A nanobody against a STAS/SEC14 domain-containing protein from Pirellulaceae

This largely helical site mixes aromatic and aliphatic side chains with amides and an arginine. A binder has to cover the greasy surface without leaving the polar groups short of partners.

Target sequence: MVKLSVQQLEHSDYLEFICSGDSVPGDWEELVEVVLQECQRTGKSAVLVDGLNVSTPMDNMTRYRVGLLVAEKFGPSYKIAALTPREHINFFWETVAHNRGAKVKTASDRDTLVTWLREAE

Starting nanobody, 115 residues: QVQLQESGGGLVQPGGSLRLSCAASGSSKNFDLMGWYRQPPGKQREWVATIFIEGTANYADSVKGRFAISRDNAKNTVYLQMNDLKPEDTAVYYCNAMNYYSESWGQGTQVTVSS

Every structure and binding effect here is computed, not measured. Numbering runs sequentially along each chain, with no antibody scheme.

At the start, CDR1's L33 rests on target Y64 and F92, CDR2 covers target F91, F92, T95, V96 and N99, and CDR3 meets target N60, M61, Y64 and F92. Substitutions are always in the binder, and each round is compared with the parent sequence, the best design so far.

For N58I+S102G, predicted binding is much higher. In CDR2, N58 packed on target F91 and hydrogen-bonded to T95; I58 instead lies against F92, plausibly a good match of hydrocarbon to ring. CDR3 position 102 only grazes target M61 either way. Binder D32 gains a salt bridge to target R100, while W47, Y100 and E103 each lose a contact. The substitutions share the credit and both carry forward.

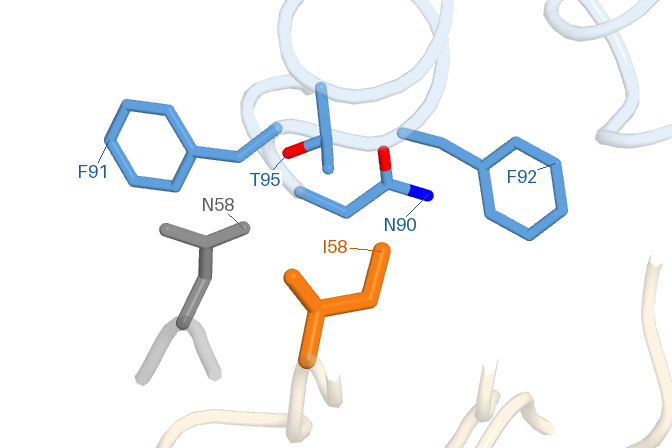
N58I beside target F91, F92 and T95, with the old side chain gray, the new one orange and target residues blue. In every panel, a dashed line is a polar contact in that particular model; the text goes by what most predictions agree on, which may be fewer bonds.

Introduce L33E+T50I+E54Y+M98N and what you get is a steep predicted decline in binding. No reliable pose emerges. L33 and M98 both covered target Y64 and F92, so polar replacements probably suit those rings poorly. T50's packing on target F92 and E54's hydrogen bond to target N99 are also at stake.

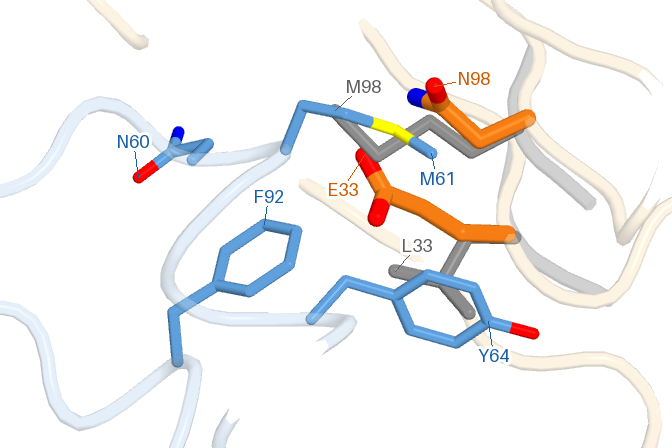
M98N and L33E, laid onto the parent's pose, near target N60, M61, Y64 and F92.

By the model's reckoning, the D32Q+E54S+G102Y variant is a far weaker binder than the parent sequence. Its placement is uncertain. In CDR1, D32 packed against and hydrogen-bonded to target Y64 while pairing with R100, and neutral glutamine cannot form that salt bridge. Serine may also be too short to reach target N99 as E54 did.

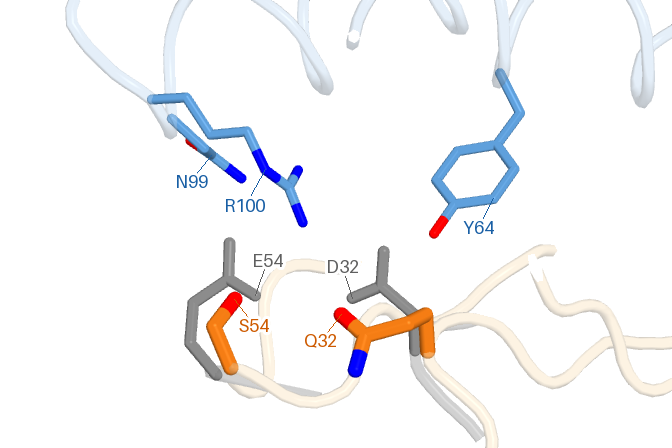
D32Q and E54S near target Y64, N99 and R100.

With D32N+F52M+Y100H+G102R, the modelled binder appears to bind less tightly. The pose shifts. N32 hydrogen-bonds to target N99 instead of holding Y64 and R100, and M52 keeps target T95 but loses V96. H100 packs on target R100 and makes a backbone hydrogen bond with it, while R102 brushes it. These new contacts apparently fail to replace the old ones.

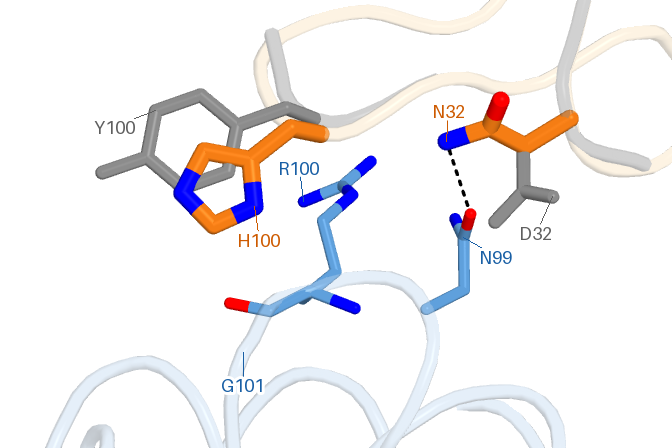
Y100H and D32N near target N99, R100 and G101, with the old binder laid onto the new pose.

Once L33A+I58L+N99S is made, the binder is predicted to grip more tightly than the parent sequence does. A33 gives up leucine's contacts with target Y64 and F92, but L58 spans both F91 and F92. Binder F52 now reaches target F92 and T56 packs on T95, so trimming position 33 may let CDR2 settle closer. Binder position 99 stays peripheral. All three substitutions carry forward.

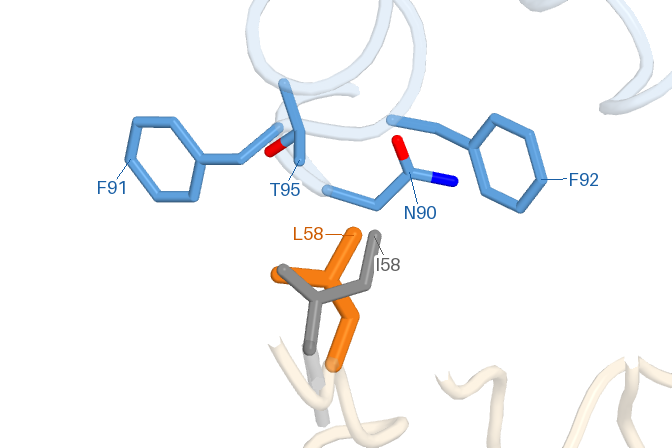
I58L beside target N90, F91, F92 and T95.

For F52L+S99W, computed binding is much lower. L52 still touches target F92, T95 and V96, and W99, like serine, only skims M61 and Y64. Binder D61 loses its salt bridge to target R86, while Y100 gains packing on L68. These contacts hardly explain so large a drop, though leucine may fill the space less well than a ring.

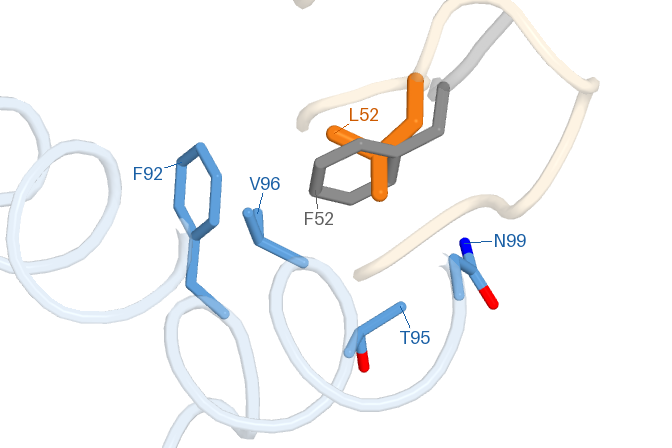
F52L beside target F92, T95, V96 and N99.

Introduce S99R+G102P+E103R and the prediction is a sharp decline in binding. The model finds no dependable pose. Of these CDR3 residues, only E103 packed appreciably, against target M61. Added positive charge and a rigid proline could each disturb the loop.

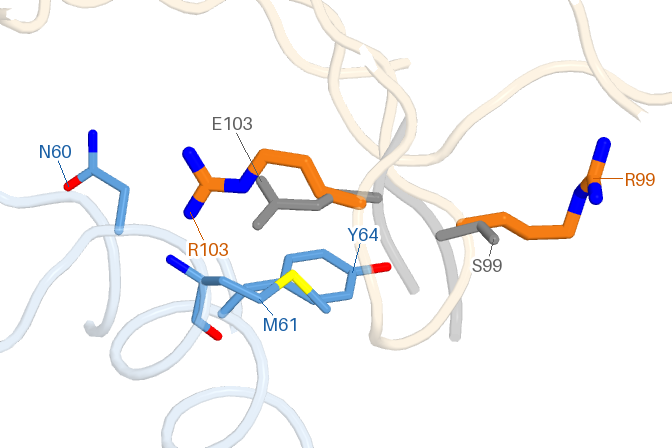
E103R and S99R, laid onto the parent's pose, near target N60, M61 and Y64.

By the model's reckoning, D32W+T50F makes a far weaker binder than the parent sequence. No clear arrangement is found. Tryptophan removes the carboxylate that served target Y64 and R100, and phenylalanine may crowd target F92, where the small T50 already fits.

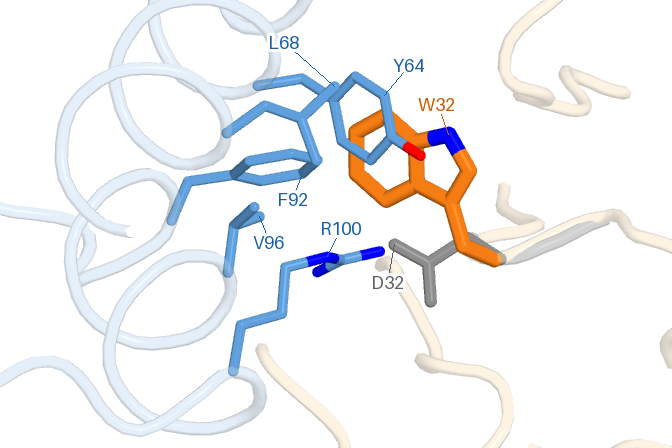
D32W, laid onto the parent's pose, near target Y64, F92, V96 and R100.

With F52Y+E54I+S99T+G102P, the binder appears in the model to bind far less tightly. Its position is unresolved. Tyrosine adds a hydroxyl where F52 met target F92, T95 and V96, a mostly nonpolar patch, and isoleucine cannot reproduce E54's hydrogen bond to target N99. The CDR3 substitutions could also contribute.

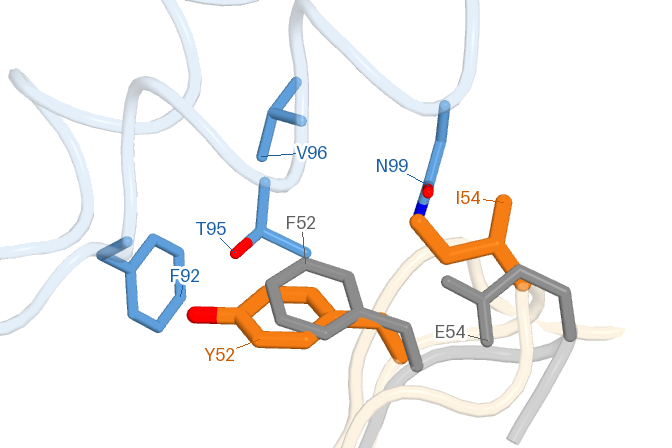
F52Y and E54I, laid onto the parent's pose, near target F92, T95, V96 and N99.

Once I53L+S99N+Y100L is made, the binder is expected to grip about as tightly as the parent sequence does. Position 53 makes no lasting target contact, and binder positions 99 and 100 only brush the target before and after, which may explain the tolerance. The parent sequence stays.

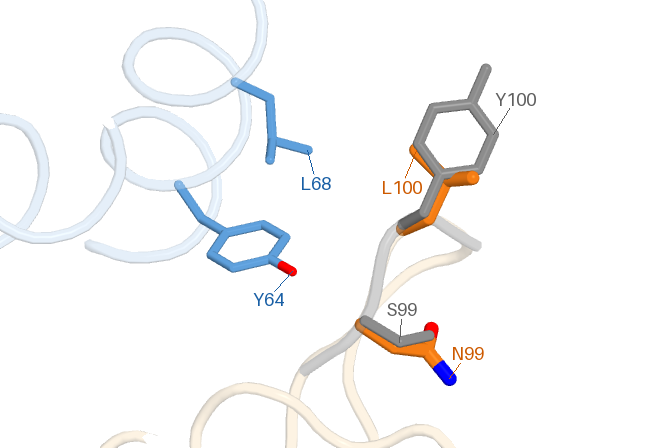
Y100L and S99N near target Y64 and L68.

For D32L+T50I+F52Y+G102N, predicted binding is far lower. No trustworthy pose results. Leucine cannot supply D32's polar links to target Y64 and R100, and both T50 and F52, which rested on target F92, grow larger. The cause cannot be narrowed further.

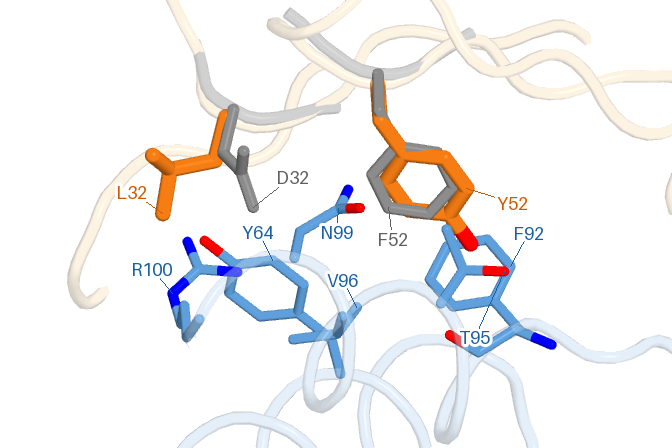
F52Y and D32L, laid onto the parent's pose, near target Y64, F92, V96 and R100.

Introduce D32F+E54T+S99L and what you get is a large computed decline in binding. The complex is poorly defined. The acids that engaged target Y64, R100 and N99 are both gone, which seems likelier to matter than the change at the peripheral binder position 99.

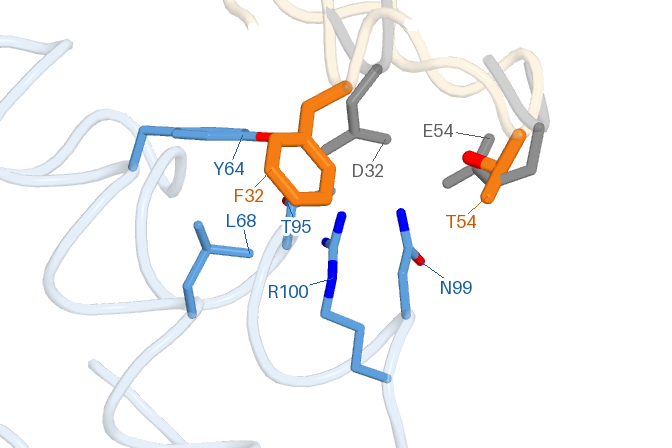
D32F and E54T, laid onto the parent's pose, near target Y64, N99 and R100.

By the model's reckoning, the T56N+L58I+M98I+S99N variant is a stronger binder than the parent sequence. N56 trades packing on target T95 for a hydrogen bond to target N99, an amide meeting an amide. I58 keeps target F91 and F92. I98 retains target M61 and Y64 but releases N60 and F92, and binder N99 stays marginal. Binder Y100 gains a backbone hydrogen bond to target Y64. The added hydrogen bonds may account for the gain, and all four substitutions carry forward.

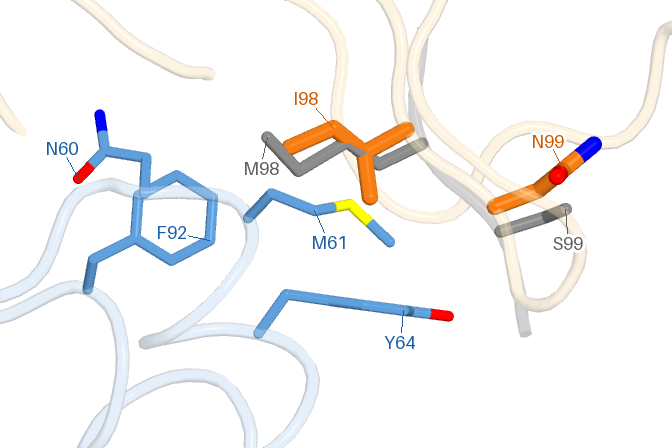
M98I and S99N near target N60, M61, Y64 and F92.

With D32M+A33G+N56K+N99Y, the modelled binder appears to bind much less tightly. It cannot be placed with confidence. Methionine lacks D32's charge, and lysine replaces the amide that bonded to target N99, perhaps also bringing unwelcome positive charge near target R100.

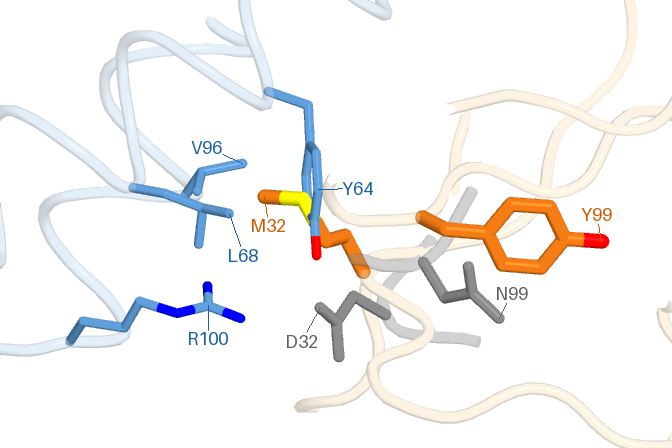
D32M and N99Y, laid onto the parent's pose, near target Y64, L68, V96 and R100.

Once Y100A+E103G is made, the binder is predicted to grip far more loosely than the parent sequence does. A100 loses the backbone hydrogen bond to target Y64, and G103 scarcely reaches M61, where glutamate packed. Alanine has the same backbone groups, so the lost bond suggests that the removed side chains helped position CDR3.

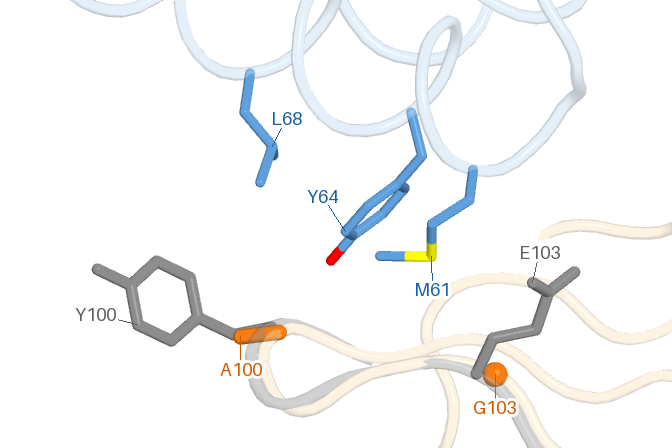
Y100A and E103G near target M61, Y64 and L68.

For T50S+F52Q+I98P+G102I, computed binding is much lower. No firm pose is found. Serine and glutamine offer less nonpolar surface to target F92, and proline may distort the strand where I98 met target M61 and Y64.

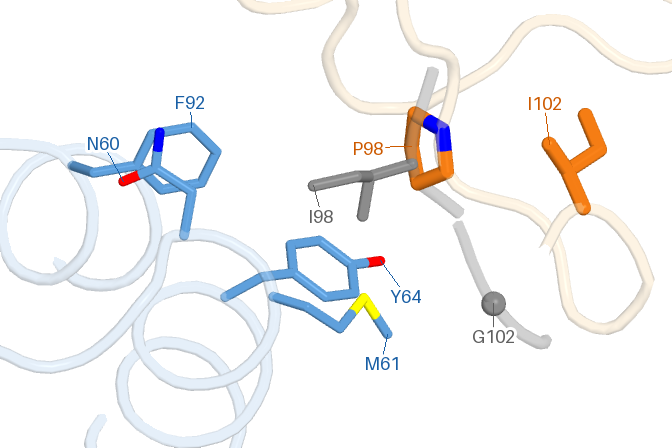
I98P and G102I, laid onto the parent's pose, near target N60, M61, Y64 and F92.

The best design comes from round 13 and differs from the start by L33A+T56N+N58I+M98I+S102G. Its interface is modelled with confidence, and its predicted binding is far better than the starting design's.

Final sequence: QVQLQESGGGLVQPGGSLRLSCAASGSSKNFDAMGWYRQPPGKQREWVATIFIEGNAIYADSVKGRFAISRDNAKNTVYLQMNDLKPEDTAVYYCNAINYYGESWGQGTQVTVSS

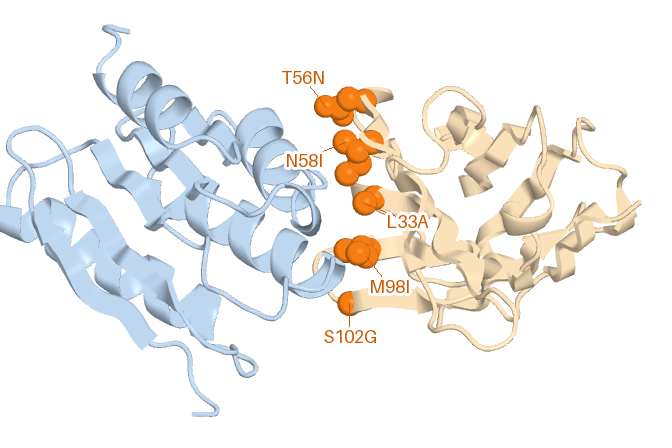
The final complex, target pale blue and binder pale orange, with side chains that differ from the start as orange spheres.

The predictions favor a nonpolar core with polar partners around it. In the core, binder F52 covers target F92, T95 and V96, a small T50 sits beside F92, isoleucine or leucine at 58 spans F91 and F92, and isoleucine or methionine at 98 meets M61 and Y64. Around it, binder D32 engages target Y64 and R100, while E54 and N56 hydrogen-bond to target N99. In the framework, Y37 hydrogen-bonds to target N60 and W47 packs on N90.

They also favor alanine at 33, glycine at 102, and retaining Y100 and E103, although leucine at 100 was tolerated in an earlier parent. Avoid removing the acids at 32 and 54, replacing F52, resizing T50, or putting proline or arginine into CDR3. Every such variant is predicted to bind worse, but each carried several substitutions, so no single position is proven essential.